Substitutions in a minibinder against a bacterial fimbrial protein

Target, the fimbrial protein: MKTFLTAFVMLATTSAMAATTGTLQLQGVVGVTNEIIINAKAEATALNIIGGETNRNVAEVTEKSNSPTGYKINMKSANAGRLIHTTDNGKQTPYTVSYNGQSAISLHQTDQTVKTVSNLNNMTTQTSQVIVNVTPLSNAMAGTYQDTVTISIVAN

Starting binder, 92 residues: MTIEVELRGRTYTFEVEEIDDGPNWAFIPLRIGEDRYLDIWYQIDDGRPSFKAYASYDPDEDDALSDEELDELGEKVFDAFEEWRERRRRED

Predicted starting complex, target first:
């Protein structure tokens, strides 16, 4: 009844009989990679609040994946698409984002898909530009206006 | 509290408790479906509102609004939110 278990150690030490042929199983496993690197430009922290911005390139995102089903890029922002003054949240201006040449959208605090890449056959690296448009705030109070954008890569 | 406005048979909603506003401006995220928003920014200058709209999605042809439709929607949103703000002030 209990013959089973300990035999496991001896499985690798089977018969010593001579043979003219044998087989060797070889196997390797490659895990899924989904990675991004956000390379912010100096312009990302020097946005013109008073005059606004039109099509300002603020970052390059490197996307790396070997997912056979492809991947999506999602974006969200902490301030829901507004650059907000750090000490007076009543002072703010909206902005939109264009990812990889797509139409500009207003970000929210939940993920919005901004790029979808179909099935991949190998490890693939792509780059995408992050372009922003900032609505002018001509009477802006002095200070720092900011938001935090989260960019993520997920398998399809 | 959910306020509902309608334009061309399409329903837009917003929650008054979630609105960022000041004495002469408001930022109103109008929900028009699952995870879809049309954000209305209005400012009041000399008693007159002006509007900008920002979509959180890439609108198709059926979702696009003309300038006149955006003005009409903006006026509806402005009237509804200003009425609520007026009531809020009186209750304080």
């Amino acid at each position: 009844m209990k013959t089973f278990l300990t035999a496991f150690v001896m499985l690798a030490t089977t018969s010593a009989m001579a043979a003219t042929t044998g087989t060797l199983q070889l196997q390797g496993v490659v895990g899924v990679t989904n990675e991004i690197i956000i390379n912010a430009k100096a312009e990302a922290t020097a946005l013109n609040i008073i005059g606004g911005e039109t099509n300002r390139n603020v970052a390059e995102v490197t996307e790396k994946s070997n997912s056979p089903t492809g991947y999506k890029i999602n974006m969200k922002s902490a301030n829901a698409g507004r650059l907000i003054h750090t000490t007076d949240n009543g002072k703010q201006t909206p902005y939109t984002v264009s990812y990889n040449g797509q139409s500009a959208i207003s970000l929210h605090q939940t993920d919005q898909t901004v790029k979808t890449v179909s099935n991949l056959n190998n490890m693939t690296t792509q780059t995408s530009q992050v372009i922003v448009n900032v609505t002018p705030l001509s009477n802006a109070m002095a200070g720092t206006y900011q938001d935090t954008v989260t960019i993520s890569i997920v398998a399809n | 509290m959910t306020i509902e406005v309608e334009l061309r048979g399409r329903t837009y909603t917003f929650e008054v408790e979630e609105i960022d506003d000041g004495p002469n401006w408001a930022f109103i995220p109008l929900r028009i479906g699952e995870d879809r928003y049309l954000d209305i920014w209005y400012q009041i200058d000399d008693g007159r509102p002006s509007f900008k709209a920002y979509a959180s999605y890439d609108p198709d042809e059926d979702d696009a609004l003309s300038d006149e439709e955006l003005d009409e929607l903006g006026e509806k949103v402005f009237d509804a939110f200003e009425e609520w703000r007026e009531r809020r002030r009186r209750e304080d």

The site ran across target strands bearing Arg82, Gln92, Pro94, Thr96 and Gln112, and loops including Ala80, Gly90 and the stretch from Gln102 to Asp111. All structures and binding outcomes here were computed, and none was measured.

The starting binder met this surface mainly with its strands. Its Asp20 formed a salt bridge with target Arg82, against which binder Phe27 also packed. Binder Trp25 lay on target Gly90 and Gln92, Trp41 on Gln92 and Pro94, Tyr37 on His108, and Tyr54 on Pro94 and Thr96. Hydrogen bonds ran from binder Asp39 to target Ser106 and His108, from Tyr54 to Thr135, from Asp58 to Ser103, and between the backbones of Ala55 and Ser106. This design was the first lead, and every substitution below was made in the binder.

1. Applied to the starting design, Asp39His was predicted to favor binding strongly. In the fifth strand, the aspartate had hydrogen-bonded to target Ser106 and His108 and packed against the latter. Histidine kept all of that, added a hydrogen bond to the backbone of target Ala80, and packed against Ala80 and Ser106. Its ring can donate as well as accept hydrogen bonds, and probably filled the space between these loops better than a short carboxylate. Elsewhere, binder Phe27 gained contact with target Ala80, while Tyr54 lost target Thr96 and Thr135. This candidate became the current lead.

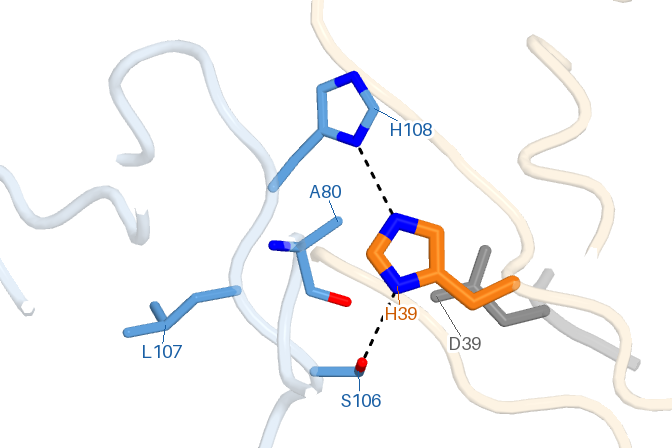
Asp39His beside target Ala80, Ser106, Leu107 and His108, with the old side chain in gray, the new one in orange and target residues in blue. Only one of the repeated predictions is pictured each time, with dashes for its possible hydrogen bonds; only those that persist from model to model count as bonds in the text.

2. Versus the current lead, the candidate with Asp35Asn and Ala55Pro was probably the stronger binder in the model. Loop residue Asp35 had made only a backbone hydrogen bond to target Gln112. Asparagine retained it and added bonds to target Thr110, Gln112 and the backbone of Asp111, plausibly because an amide offers a donor that a carboxylate lacks. In the sixth strand, proline preserved the backbone bond to target Ser106, and binder Tyr54 returned to target Thr96. The gain could not be assigned to either substitution alone, and both were carried forward.

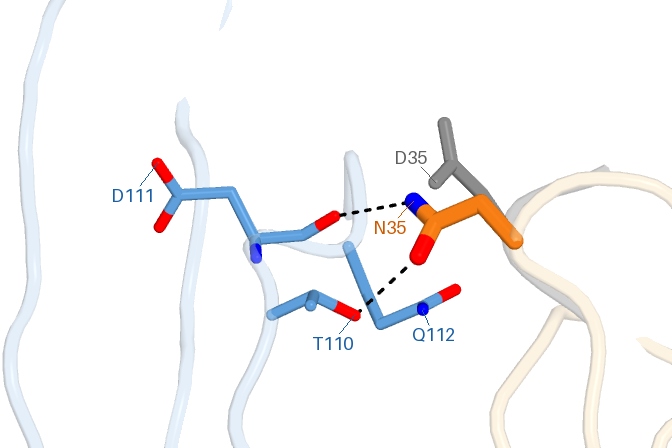
Asp35Asn with target Thr110, Asp111 and Gln112.

3. Predicted binding after Phe27Asp was far worse than that of the current lead. From the fourth strand, the phenylalanine had rested against target Ala80 and Arg82. Although aspartate might in principle pair with that arginine, no reliable bound arrangement emerged. The position seemed to need a broad nonpolar face more than a complementary charge.

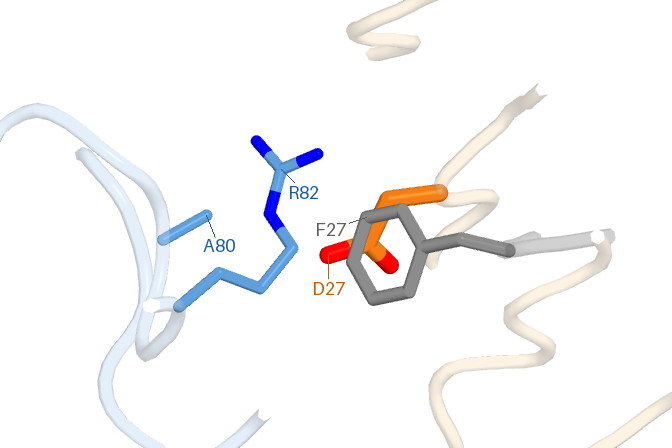
Phe27Asp with target Ala80 and Arg82.

4. Taken together, Tyr54Phe and Tyr57Phe appeared binding-neutral in the prediction and were not adopted. Phe54, in the sixth strand, covered target Pro94, Thr96 and Ser106 as tyrosine had. Loop residue 57 only grazed target Ile105 and Gln112 with either ring. Neither hydroxyl seemed to be needed.

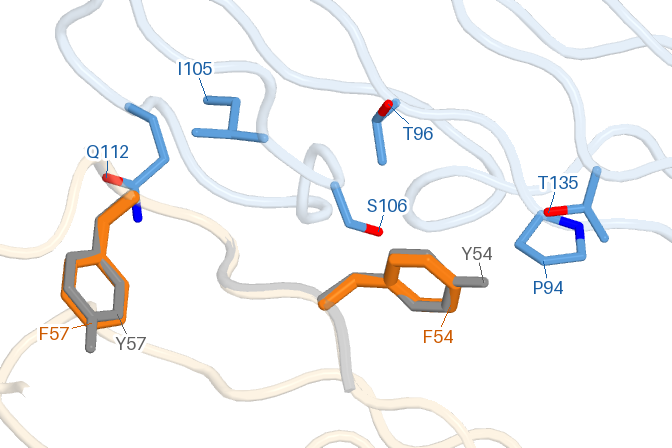
Tyr54Phe and Tyr57Phe with target Pro94, Thr96, Ile105, Ser106, Gln112 and Thr135.

5. The next candidate combined Tyr57Phe with Asp71Glu, and its computed binding was on par with that of the current lead. Residue 57 again brushed target Ile105 and Gln112, and residue 71, in the first helix, had no lasting target contact with either acid. Binder Tyr54 slipped off target Thr96 at no evident cost. The lead was unchanged.

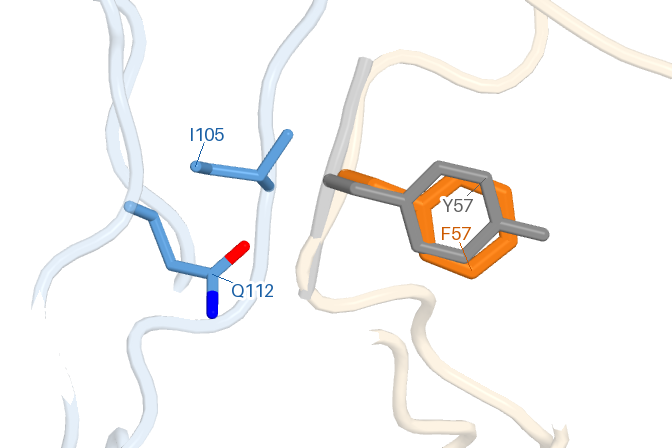
Tyr57Phe with target Ile105 and Gln112.

6. Applied to the current lead, Asp20Gly with Phe27Arg was predicted to disfavor binding strongly. Asp20, in the third strand, had held the salt bridge to target Arg82 and a hydrogen bond to Gln92, while Phe27 had packed on Ala80 and Arg82. The candidate could not be placed on the target with confidence. Removing the acid and putting a positive charge near target Arg82 were both plausible causes.

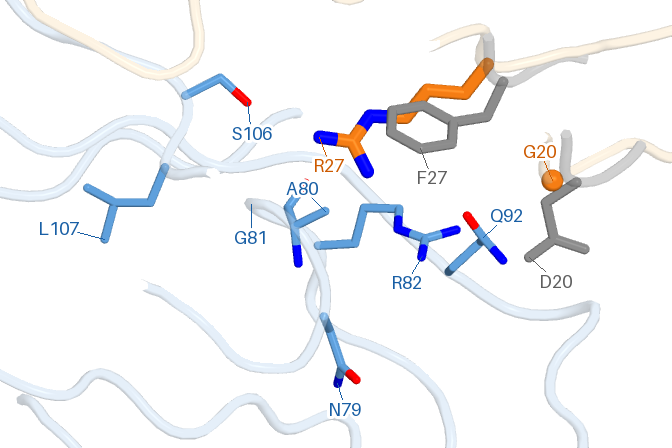
Asp20Gly and Phe27Arg laid onto the earlier design's pose, near target Ala80, Arg82 and Gln92.

7. Versus the current lead, the candidate with Asn35Tyr and Pro55Glu was predicted to be the weaker binder. Asparagine's hydrogen bonds to target Thr110, Asp111 and Gln112 gave way to a glancing contact with Gln112. Glu55 kept the backbone bond to target Ser106. The lost contacts pointed to position 35, though this pair could not establish that.

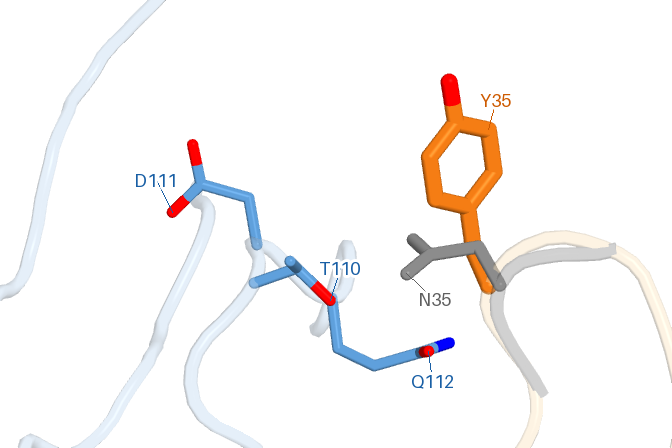
Asn35Tyr with target Thr110, Asp111 and Gln112.

8. Modelled binding after Tyr57Phe alone was level with that of the current lead. Both rings only skimmed target Ile105 and Gln112, consistent with a peripheral position where the hydroxyl did little. Tyrosine stayed.

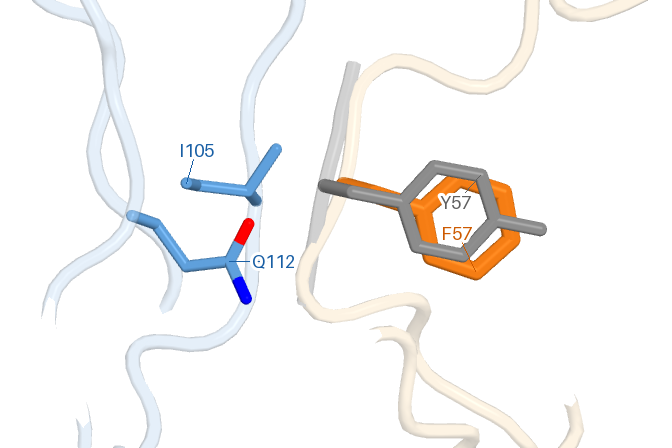
Tyr57Phe beside target Ile105 and Gln112.

9. Taken on its own, Asp71Glu appeared binding-neutral in the prediction and was not kept. Lengthening this helix side chain brought it into no steady contact with the target. Binder Tyr54 again lost target Thr96, suggesting that this particular contact was dispensable.

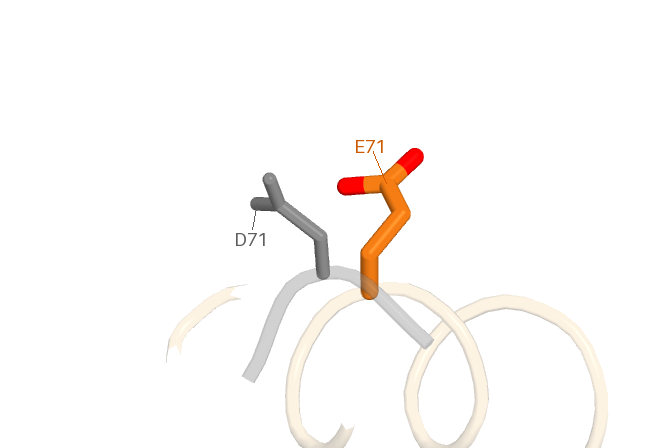
Asp71Glu, with no target residue close enough to be drawn.

10. This candidate carried Asp20Arg and Ser56Ile, and its predicted binding was far weaker than that of the current lead. No dependable complex was obtained. Arginine replaced the partner of target Arg82 and Gln92 with a charge likely to repel Arg82. Loop residue Ser56 had sat lightly against target Ile105, Ser106, His108 and Gln112, where a branched isoleucine might have been crowded. The two effects were not separated.

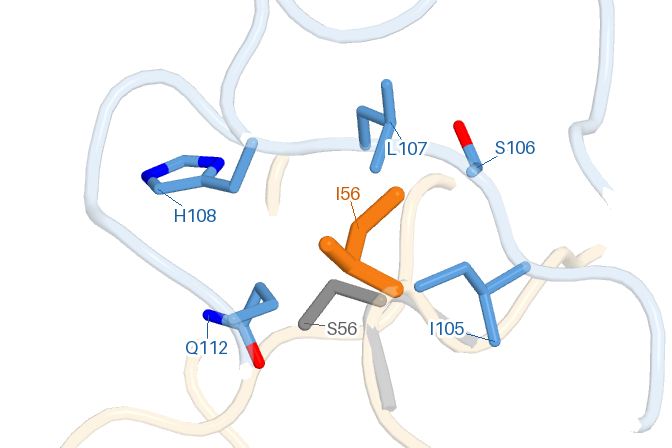
Ser56Ile laid onto the earlier design's pose, near target Ile105, Ser106, Leu107, His108 and Gln112.

11. Applied alone to the current lead, Asn35Tyr was predicted to disfavor binding. The backbone hydrogen bond to target Gln112 survived, but the other bonds to Thr110, Asp111 and Gln112 disappeared. Tyrosine here was therefore enough to cause a loss without Pro55Glu, probably because its bulky ring could not reproduce the geometry of the small amide.

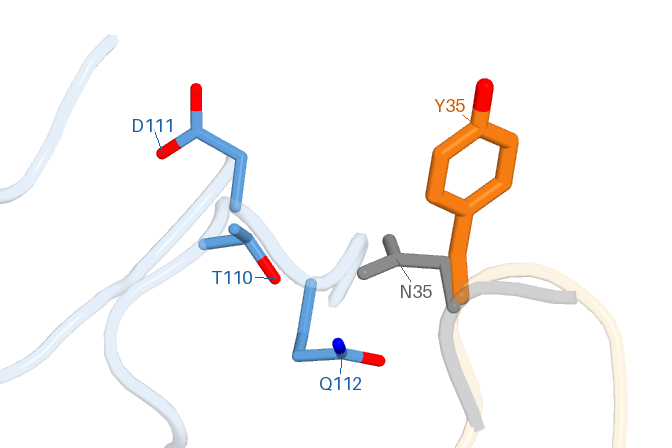
Asn35Tyr beside target Thr110, Asp111 and Gln112.

12. Versus the current lead, the candidate with Asn35Asp and Ser56Ala was expected to be the weaker binder. Restoring aspartate left only the backbone bond to target Gln112, while Ala56 exchanged serine's light contacts for packing on target Ser106. The result fitted a need for the amide at 35, although a contribution from alanine could not be excluded.

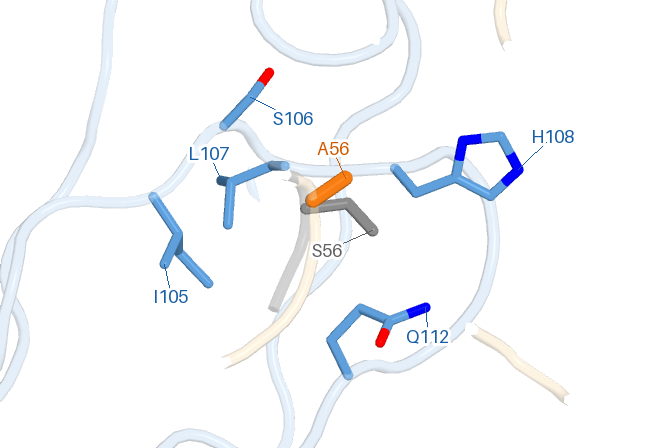
Ser56Ala with target Ile105, Ser106, Leu107, His108 and Gln112.

13. Computed binding after Tyr57His was on par with that of the current lead, which was retained. The smaller, more polar ring made the same marginal contact with target Ile105 and Gln112, so the target seemed indifferent among the rings tried here.

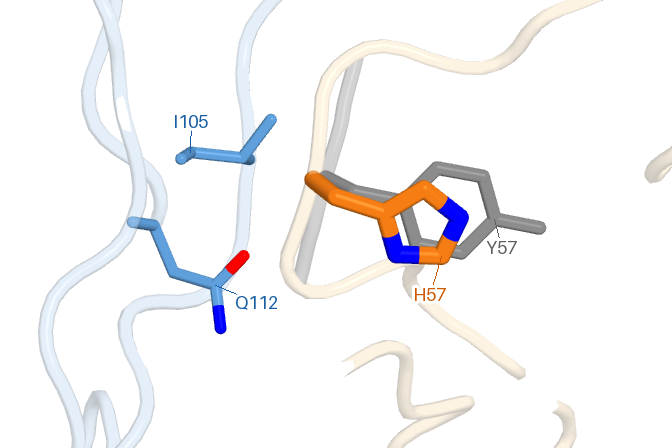
Tyr57His with target Ile105 and Gln112.

14. Taken together, Ala53Ile and Tyr54Phe appeared binding-neutral in the model, and neither was carried forward. Residue 53, in the sixth strand, made no consistent target contact at either size. Phe54 again preserved the packing on target Pro94, Thr96 and Ser106.

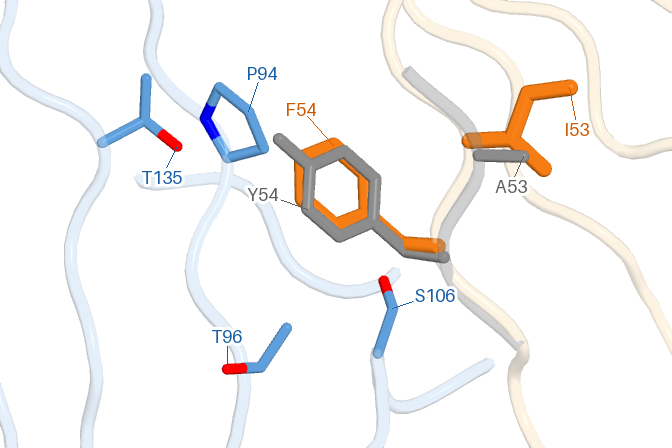
Ala53Ile and Tyr54Phe with target Pro94, Thr96, Ser106 and Thr135.

15. This candidate paired His39Ala with Pro55Tyr, and its predicted binding was far weaker than that of the current lead. Its position on the target was left uncertain. Alanine could not supply histidine's hydrogen bonds or match its packing on target Ala80, Ser106 and His108. Tyrosine also added bulk at the backbone bond to target Ser106, so either substitution may have been responsible.

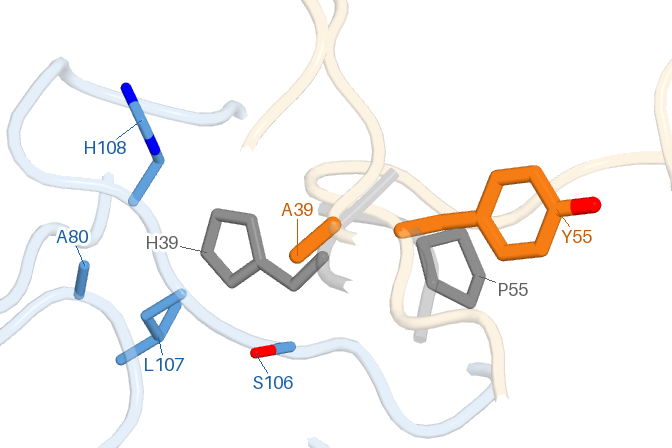
His39Ala and Pro55Tyr laid onto the earlier design's pose, near target Ala80, Ser106, Leu107 and His108.

16. Applied to the current lead, Phe27Leu with His39Phe was predicted to disfavor binding strongly. Again no trustworthy bound structure resulted. Leucine remained nonpolar but lacked the flat face that had met target Ala80 and Arg82. Phenylalanine at 39 offered a ring without the nitrogens needed to bond with target Ala80, Ser106 and His108. Either loss, or both, could have mattered.

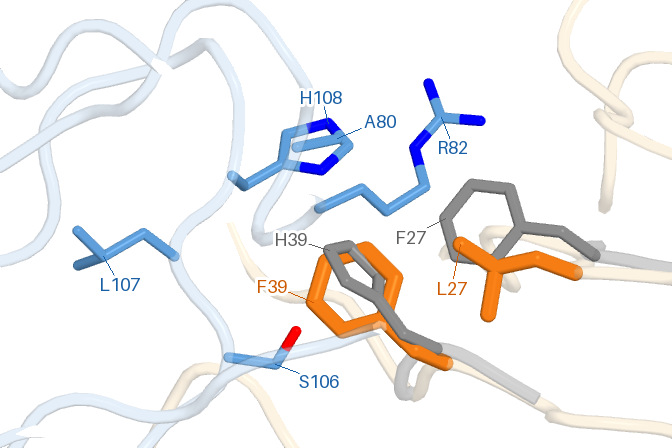
Phe27Leu and His39Phe laid onto the earlier design's pose, near target Ala80, Arg82, Ser106, Leu107 and His108.

The best design overall was candidate 2, carrying Asp35Asn, Asp39His and Ala55Pro. It had a confidently modelled interface and was predicted to bind far better than the starting design.

Final binder: MTIEVELRGRTYTFEVEEIDDGPNWAFIPLRIGENRYLHIWYQIDDGRPSFKAYPSYDPDEDDALSDEELDELGEKVFDAFEEWRERRRRED

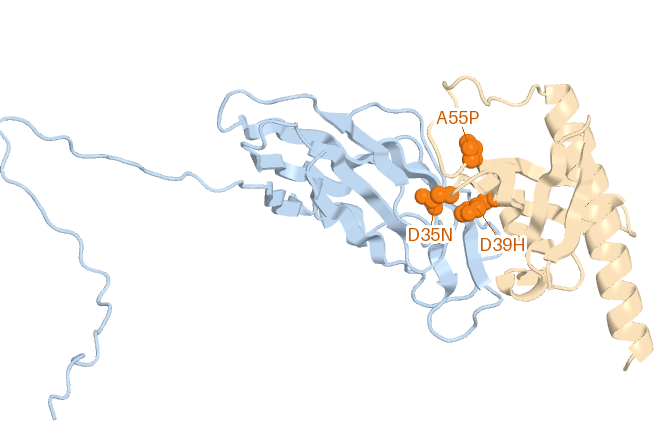
The final complex, with the target in pale blue, the binder in pale orange and the side chains that differ from the start as orange spheres.

For this target, the predictions favored histidine at binder position 39, packing and hydrogen-bonding among target Ala80, Ser106 and His108. They favored an aromatic ring at 27 and an acid at 20, both facing target Arg82, and a small amide at 35 for target Thr110, Asp111 and Gln112. The evidence for the acid came only from paired substitutions. Binder Trp25, Tyr37 and Trp41 supplied further aromatic packing but were never varied. Position 54 accepted tyrosine or phenylalanine over target Pro94, and position 55 bonded to target Ser106 through its backbone, with no separate benefit shown for proline. The changes tried at 53, 57 and 71 made little difference. The predictions argued against aspartate at 27 and tyrosine at 35 and, less directly, against positive charge near target Arg82 or a side chain at 39 unable to hydrogen-bond.